**Interviewer:** A lone tryptophan marks this mostly helical site on the target, ATP synthase subunit delta from a Gammaproteobacteria bacterium.

The target sequence is: MPSQSNIARPYAQALFQLALEEGRLAAWHDQLQWLALVADDPQLKELAASPNITPGQIIGLIHEISGDHLDQHGRNLVQLIVQNGRLSAVGEIASAYAELRAEAEKTITASMITATPIDESQRQGFQTALKSKLGRVVELEFEVDEELIGGAVIRAGDWVVDGSVKAQLDRLVGAIGS

The starting minibinder is: MSRRRRRRRRRRRELLVIMRFILAFLIRLFFEAAEEEDGEEAEALRRMIDELLNRIVEVEEEDEREAEEEQ

Computed backbone of the complex, before any changes:
């Protein structure tokens, strides 16, 4: 069985993936930070180590202590982690998740899907506009999907713009200037 | 030799990408099963998640060992 440190990163990576797909990076961050605080409590650690306390009792206690700090997914995560005996890894899971989020926010990756290839001049124009809007270094990835009927799809973190490239850029530039 | 090693590491990293997506998918299914109070399905998913997690760690450790050998 791997150490708690070794399993924390895969957990964090999976949760980060889920958070990206749901657009809930901040919510998962806050819940993991809360759970790390709870899991680090000396009294809880002692209870979790006790042979007289069942996993179900620990799950119930954490749910009760947490209240509205956890949404349903957070409560289900507690069930998963406690049932797999990984409660002691929660602090490292939270730290690894925070690192993943911080790295993503340091360099915003934006993907742009167009019906036809764009040239280097157009690529630089889009990249400059996105950098101005986001205030951060933007890594722009370009893909061509010939089945795309007119326009482009641009994704930058939680921000998604769909439609024609020109119209979307005009809105992007207008929003920053406003 | 160098080319063959780089190709093997690339395949391993591609496998890790796939395994991580599957792990996230299984966790999502676990959340759904738990919310539907399907205890049998949740328990099966819990086991699958733990097994996949352990395998991911094993693959990650092998990849780190090969990276150190390149130094």
């Amino acid at each position: 069985m791997p150490s708690q440190s070794n399993i924390a990163r895969p957990y964090a990576q999976a949760l980060f993936q889920l958070a990206l797909e749901e657009g809930r990076l901040a919510a998962w961050h806050d819940q993991l930070q809360w759970l790390a605080l709870v899991a680090d409590d000396p009294q809880l650690k002692e209870l979790a180590a006790s042979p007289n306390i069942t996993p179900g009792q620990i799950i119930g206690l954490i749910h009760e202590i947490s209240g509205d700090h956890l949404d349903q997914h957070g409560r289900n995560l507690v069930q998963l982690i406690v049932q797999n005996g990984r409660l002691s890894a929660v602090g490292e899971i939270a730290s690894a998740y925070a690192e993943l989020r911080a790295e993503a926010e340091k360099t915003i990756t934006a993907s742009m899907i167009t019906a036809t290839p764009i040239d280097e001049s157009q690529r630089q124009g889009f990249q400059t506009a996105l950098k101005s809007k986001l205030g951060r270094v933007v890594e722009l990835e370009f893909e061509v999907d010939e089945e795309l009927i007119g326009g482009a799809v641009i994704r930058a973190g939680d921000w998604v713009v769909d439609g024609s490239v020109k119209a979307q850029l005009d809105r992007l530039v207008g929003a920053i200037g406003s | 030799m160098s080319r063959r090693r780089r190709r093997r590491r690339r395949r391993r990293r591609e496998l890790l990408v796939i395994m991580r997506f599957i792990l996230a998918f299984l966790i999502r299914l676990f959340f759904e099963a738990a919310e539907e109070e399907d205890g049998e399905e949740a328990e099966a998913l819990r086991r699958m998640i733990d097994e996949l997690l352990n395998r991911i760690v094993e693959v990650e450790e092998e990849d780190e060992r090969e990276a150190e050998e390149e130094q």

How do they meet?

**Designer:** Every structure and binding effect we discuss is computed, not measured. On the binder's first helix, Phe31 nestles against that tryptophan, target Trp28, while Leu23, Ala24 and Ile27 cover the surface around target Ala14 and Leu18. The second helix reaches target Pro10, Tyr11, Asn84 and Arg86.

**Interviewer:** Is a binder variant with Phe30 to Thr, Phe31 to Leu and Ile56 to Tyr predicted to improve on the start?

**Designer:** No, it is a step backward, with no reliable bound arrangement. Originally, Phe30 rests against target Gln79 and Leu80, Phe31 against target Trp28, His73, Asn76 and Leu77, and Ile56 against target Pro10. Losing both neighbouring rings plausibly removes an anchor, though Tyr56 may share the blame.

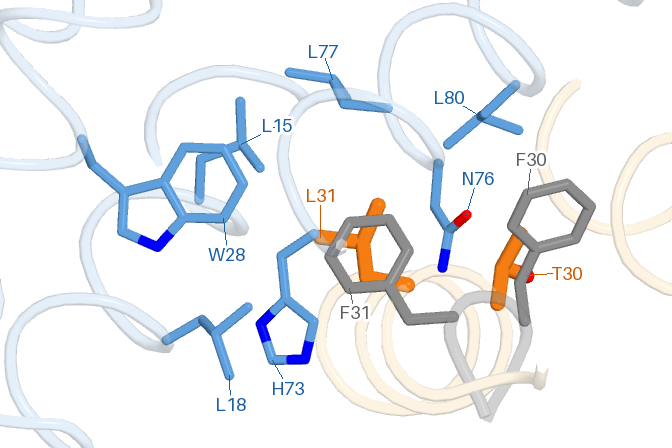
Binder Phe31 to Leu and Phe30 to Thr near target Trp28, Leu77 and Leu80, with old side chains gray, new ones orange and target residues blue. The close-ups each come from a single predicted structure, whose polar contacts are dashed; only those that persist from model to model count as bonds in the text.

**Interviewer:** Does Ala34 to Val compromise binding relative to the start?

**Designer:** No, predicted binding improves, making this the best design so far. On the first helix, alanine only grazes target Asn76 and Gln79. Valine's extra methyl groups settle against both, apparently filling a small gap. Even polar side chains offer surfaces for packing.

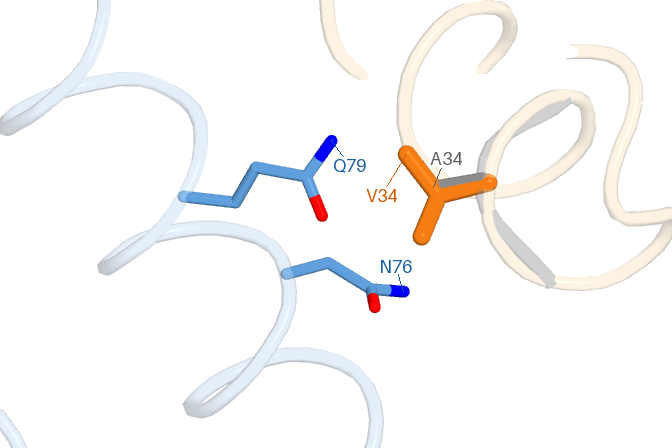
Binder Ala34 to Val beside target Asn76 and Gln79.

**Interviewer:** Should I expect Leu23 to Val with Arg28 to Gln to leave binding intact, or change it?

**Designer:** Expect it intact, and neither substitution is kept. The shorter Val23 retains target Ala14 but loses target Pro10. Neutral Gln28 gives up the salt bridge to target Glu21 and scarcely reaches target Leu18. Binder Asp50 also loses its bridge to target Arg86. The contacts don't explain why these losses are tolerated.

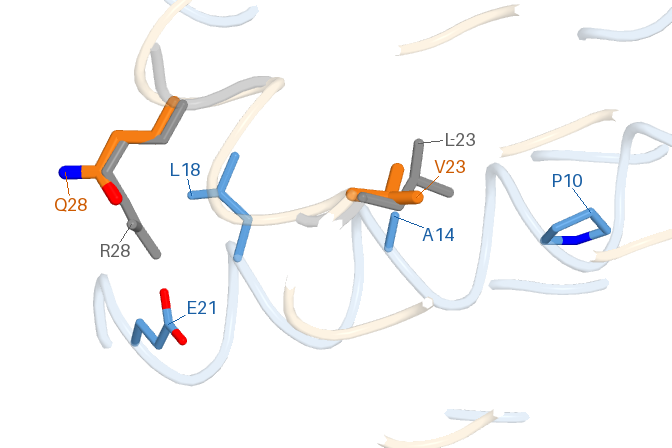
Binder Leu23 to Val and Arg28 to Gln near target Pro10, Ala14, Leu18 and Glu21.

**Interviewer:** Is complex formation favoured or disfavoured by Val17 to Gly, Ala24 to Val and Ile27 to Val?

**Designer:** Neither, in the prediction, so they are set aside. Binder position 17 has no lasting contact either way. Val24 covers target Ala14, Gln17 and Leu18 as alanine does, while Val27 keeps target Leu18 but falls short of target Leu80. This nonpolar patch seems to accept modest size changes.

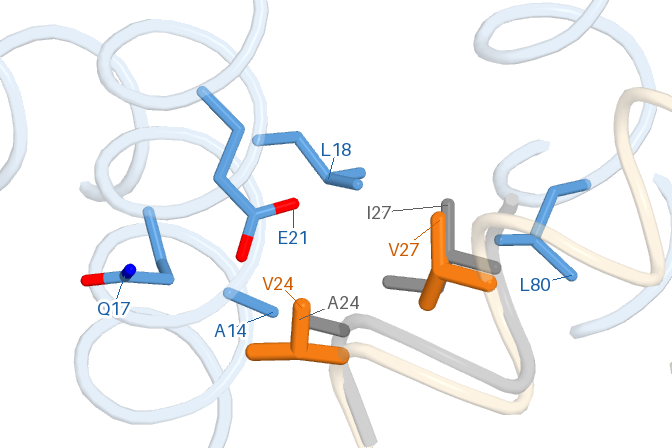
Binder Ala24 to Val and Ile27 to Val near target Ala14, Gln17, Leu18 and Leu80.

**Interviewer:** Would you estimate that Glu35 to Leu improves, impairs or maintains binding?

**Designer:** It is predicted to impair it, so glutamate stays. Leucine still lies against target Gln72, but its side chain cannot make glutamate's hydrogen bond to target Asn76. This end of the first helix appears to need a hydrogen bond acceptor.

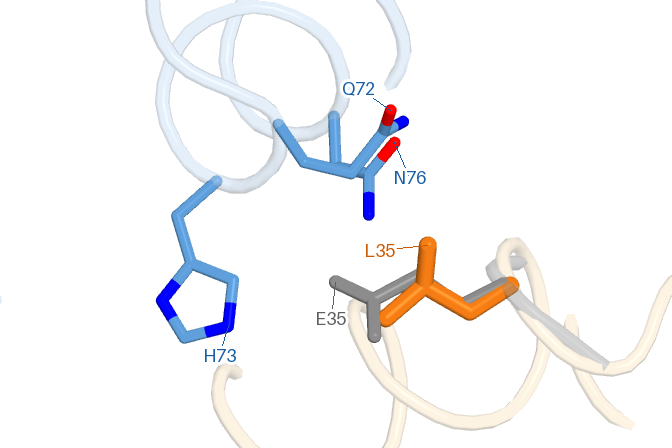
Binder Glu35 to Leu beside target Gln72, His73 and Asn76.

**Interviewer:** Do Phe30 to Tyr, Arg46 to His and Glu60 to Asp improve on the best design so far?

**Designer:** Yes, they are a predicted improvement and carry forward. Tyr30 keeps its ring against target Leu80 and adds hydrogen bonds to that residue's backbone and to target Gln79 and Gln83. On the second helix, His46 preserves arginine's contacts with target Gln83 and Asn84, adding a backbone hydrogen bond to the latter. Asp60 loses glutamate's faint touch on target Pro10 and Gln13. The added bonds may help, but no substitution is isolated.

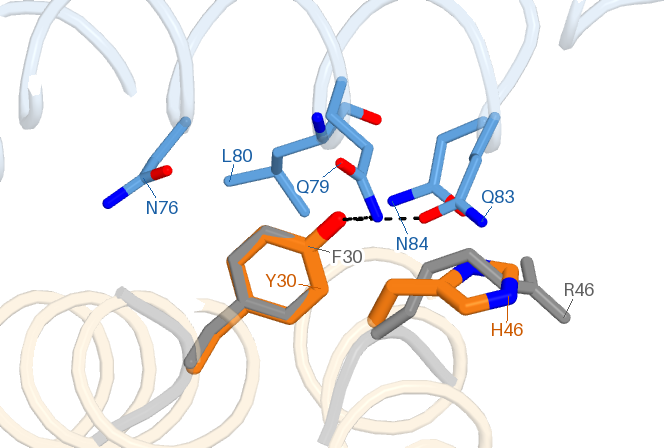
Binder Phe30 to Tyr and Arg46 to His near target Gln79, Leu80, Gln83 and Asn84.

**Interviewer:** Does Val34 to Thr with Glu35 to Arg compromise binding?

**Designer:** Yes, severely in the prediction, and both are dropped. Threonine resembles valine in shape but is more polar, and it keeps target Asn76 while losing target Gln79. The long, positive Arg35 holds neither of glutamate's partners, target Gln72 and Asn76. Either loss could contribute.

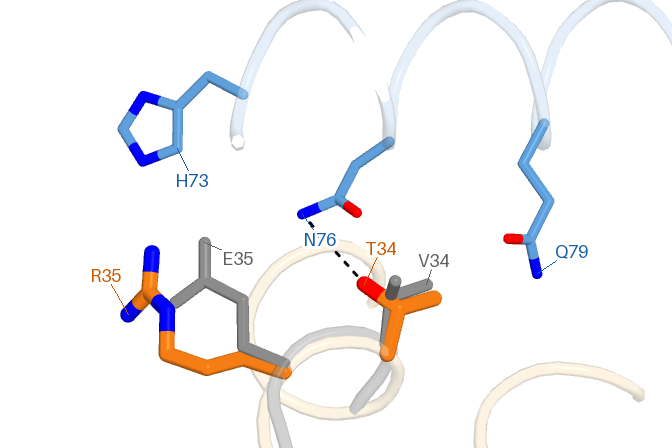
Binder Val34 to Thr and Glu35 to Arg near target His73, Asn76 and Gln79, with the old binder laid onto the new pose.

**Interviewer:** Should I expect Ala24 to Val, Glu35 to Asp and Asp60 to Glu to change binding?

**Designer:** Expect a change for the better, giving a new best design so far. Val24 adds target Leu18 to its contacts with target Ala14 and Gln17. The shorter acid Asp35 hydrogen bonds to target Gln72 as well as Asn76, and Glu60 brushes target Pro10 and Gln13. Meanwhile, binder Ile27 loses target Tyr11 and Leu80. Since Val24 also appears in a neutral variant, the credit belongs to the combination.

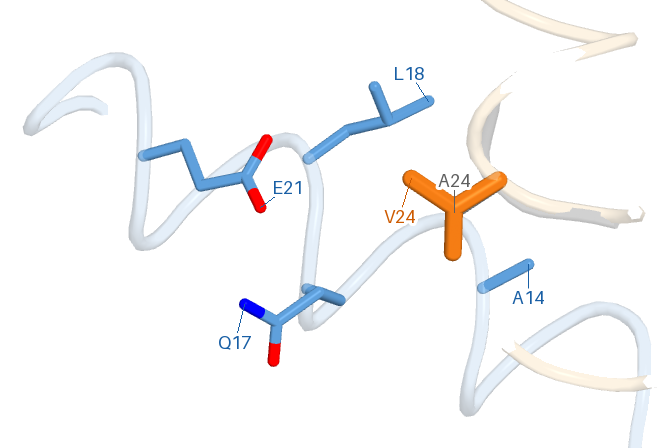
Binder Ala24 to Val beside target Ala14, Gln17 and Leu18.

**Interviewer:** Is the complex favoured or disfavoured by Arg28 to Lys with Val34 to Gly?

**Designer:** Strongly disfavoured, as modelled, so neither stays. Lys28 preserves the contact with target Leu18 and the salt bridge to target Glu21. Gly34, however, loses valine's snug fit against target Asn76 and Gln79. Glycine also tends to destabilise helices, making it the likelier cause.

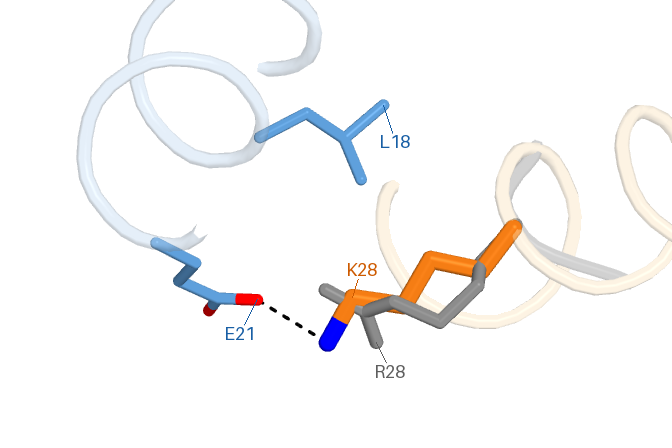
Binder Arg28 to Lys beside target Leu18 and Glu21.

**Interviewer:** What is your estimate for Leu23 to Met with Val57 to Gly?

**Designer:** The pair is expected to impair binding and is discarded. Met23 meets target Ala14 just as leucine does. On the second helix, Val57 presses against target Asn6 and Ile7, whereas glycine merely skims target Asn6 and Pro10. The missing side chain probably matters more.

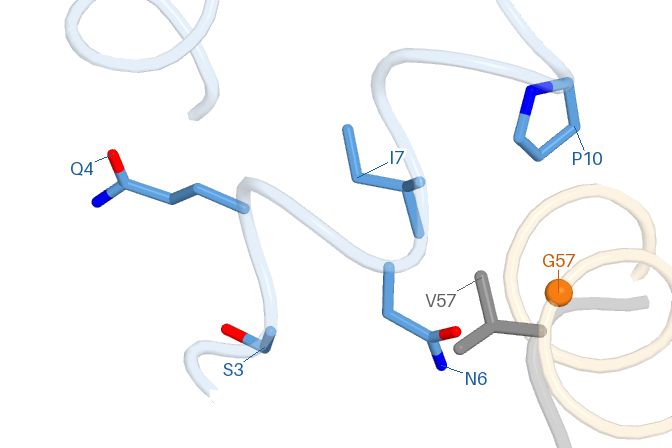
Binder Val57 to Gly near target Asn6, Ile7 and Pro10.

**Interviewer:** Is Phe31 to Thr with His46 to Val predicted to be an improvement?

**Designer:** No, it is a large step backward, with no dependable placement on the target. Threonine seems too small to replace the ring beside target Trp28, and valine cannot reproduce histidine's side-chain hydrogen bond to target Asn84. Both helices may lose their hold, so Phe31 and His46 remain.

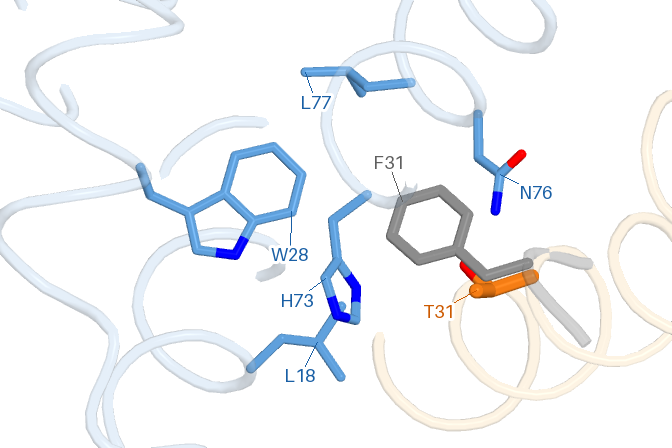
Binder Phe31 to Thr near target Trp28, His73, Asn76 and Leu77.

**Interviewer:** Does Arg3 to Pro with Leu53 to Ala compromise binding?

**Designer:** No, computed binding improves, and both carry forward. Binder position 3 makes no stable contact either way. Ala53 keeps leucine's partners, target Ile7, Pro10 and Tyr11. Around it, binder Ile49 gains packing and binder Asp50 a hydrogen bond with target Tyr11, while binder Val57 reaches target Pro10. A smaller side chain may let the second helix settle closer, though Pro3 could also contribute.

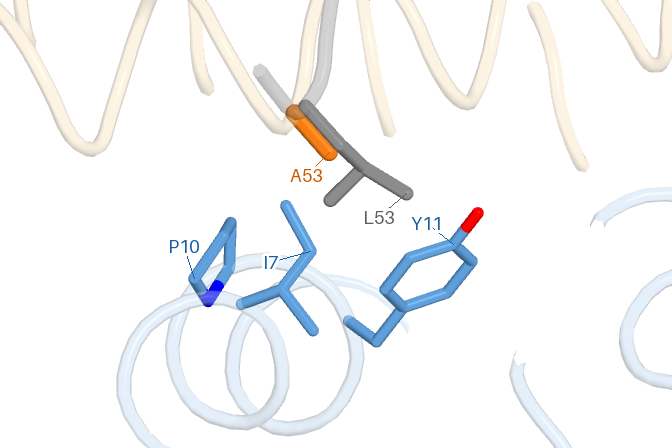
Binder Leu53 to Ala beside target Ile7, Pro10 and Tyr11.

**Interviewer:** Would Ile49 to Val, Asn54 to Arg and Glu58 to Ala leave binding intact?

**Designer:** Yes, it is predicted to stay about the same, and they are not adopted. Val49 still meets target Tyr11 and Leu80. Arg54 trades target Pro2 for Ile7, and replaces a hydrogen bond to target Arg86 with a nearby like charge. Binder position 58 stays uninvolved. New packing, including binder Ile27 on target Leu80, may offset the repulsion.

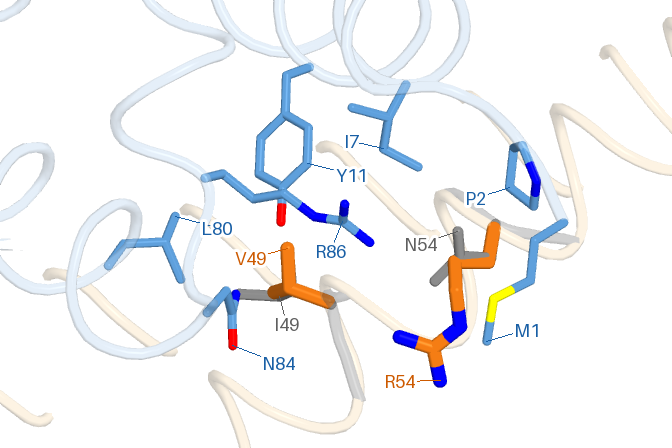
Binder Asn54 to Arg and Ile49 to Val near target Ile7, Tyr11, Leu80 and Arg86.

**Interviewer:** Do Ile27 to Val, Tyr30 to Phe and Asn54 to Gln favour or disfavour the complex?

**Designer:** Neither, as modelled, so the best design so far stands. Val27 keeps target Leu18, and Gln54 leaves target Pro2 and Arg86 for Ile7. Phe30 loses tyrosine's hydrogen bonds but still lies against target Gln79 and Leu80, suggesting that the ring matters more than the hydroxyl.

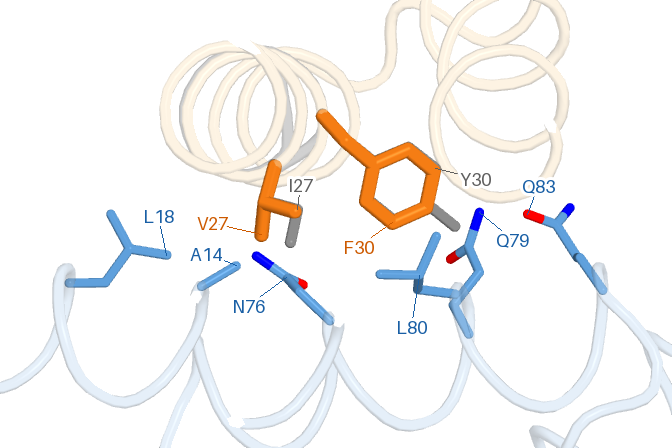
Binder Tyr30 to Phe and Ile27 to Val near target Leu18, Gln79, Leu80 and Gln83.

**Interviewer:** Is Ile27 to Tyr likely to improve, impair or maintain binding?

**Designer:** It greatly impairs predicted binding and is rejected. Isoleucine rests on target Leu18. Tyrosine instead reaches target Ala14, Leu15 and Leu80 and hydrogen bonds to the backbone of target Tyr11, a residue that binder Ile49 no longer contacts. Despite its new partners, the bulky ring may crowd the middle of the interface.

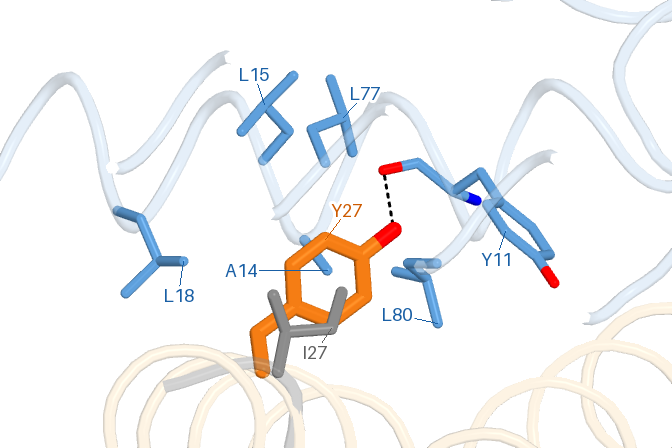
Binder Ile27 to Tyr among target Tyr11, Ala14, Leu15, Leu18 and Leu80.

**Interviewer:** Is a variant with Leu23 to Arg, Tyr30 to Met and Phe31 to His an improvement?

**Designer:** No, it is a predicted step backward and is not kept. The binder sits differently, and none of the new residues holds a contact, leaving behind partners such as target Ala14, Leu80 and Trp28. Added charge and polarity plausibly suit this nonpolar stretch poorly, but the effects can't be separated.

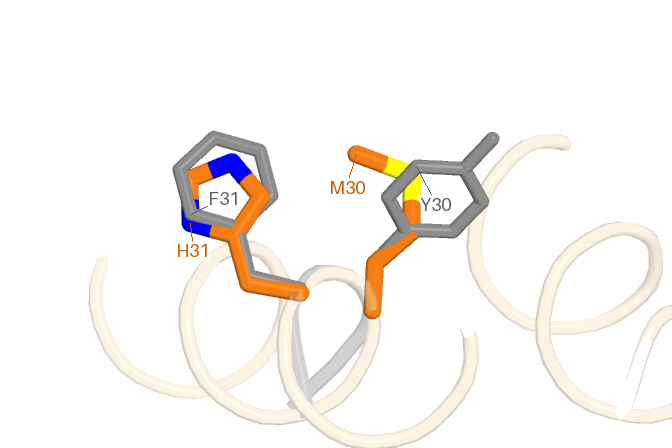
Binder Phe31 to His and Tyr30 to Met, with the old binder laid onto the new pose and no target residue close enough to draw.

**Interviewer:** Do Arg20 to Gln, Val34 to Ile and Asp50 to Pro compromise binding?

**Designer:** Yes, modelled binding worsens, and they are dropped. Gln20 meets target Gln13 more fully and hydrogen bonds to the backbone of target Pro10, but Ile34 loses target Gln79. Pro50 forfeits the hydrogen bond to target Tyr11 and the salt bridge to target Arg86, and may distort its helix. Binder Tyr30, Asp35 and His46 also lose hydrogen bonds, suggesting a wider disturbance.

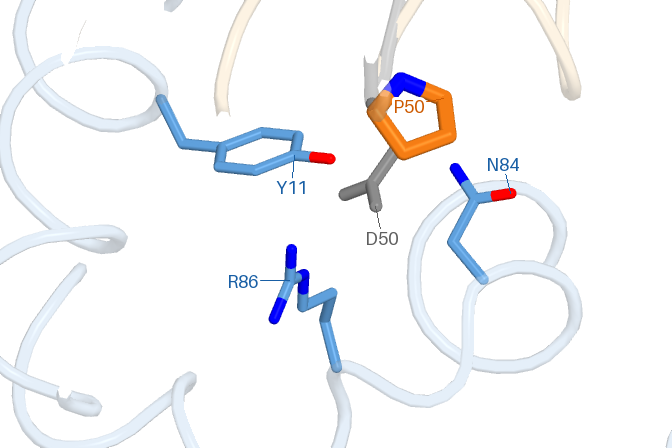
Binder Asp50 to Pro near target Tyr11, Asn84 and Arg86.

**Interviewer:** Which design is best overall?

**Designer:** The one combining Arg3 to Pro, Ala24 to Val, Phe30 to Tyr, Ala34 to Val, Glu35 to Asp, Arg46 to His and Leu53 to Ala. It is predicted to be far better than the start, with a confidently modelled interface.

Its sequence is: MSPRRRRRRRRRRELLVIMRFILVFLIRLYFEAVDEEDGEEAEALHRMIDELANRIVEVEEEDEREAEEEQ

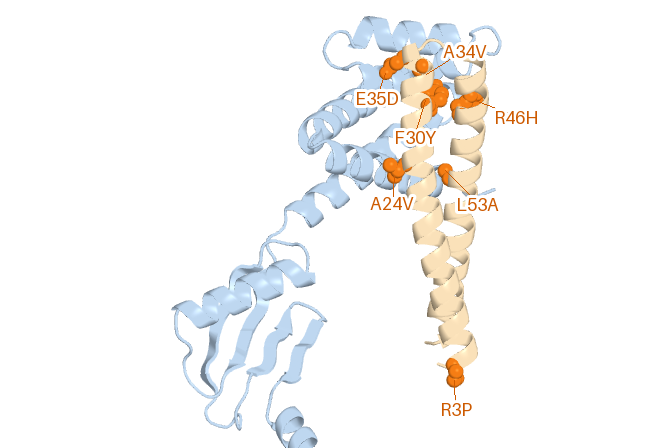
The whole final complex, with the target pale blue, the binder pale orange and side chains that differ from the start as orange spheres.

**Interviewer:** What does this target want from a binder?

**Designer:** On the first helix, the predictions favour Phe31 against target Trp28, an aromatic ring at 30 over target Leu80, and modest nonpolar side chains at 23, 24 and 27. Valine suits binder position 34, beside target Asn76 and Gln79, and an acid suits 35, where it can hydrogen bond to target Asn76.

On the second helix, they favour a small residue at 53, with nonpolar side chains at 49 and 57 around target Ile7, Pro10 and Tyr11. Binder His46 and Asp50 supply polar partners for target Asn84 and Arg86. These second-helix preferences all rest on combined substitutions.

The clearest things to avoid in the binder are tyrosine at 27 and leucine at 35. Combined variants also argue against replacing Phe31, and against arginine at 35, glycine at 34 or 57, and proline at 50.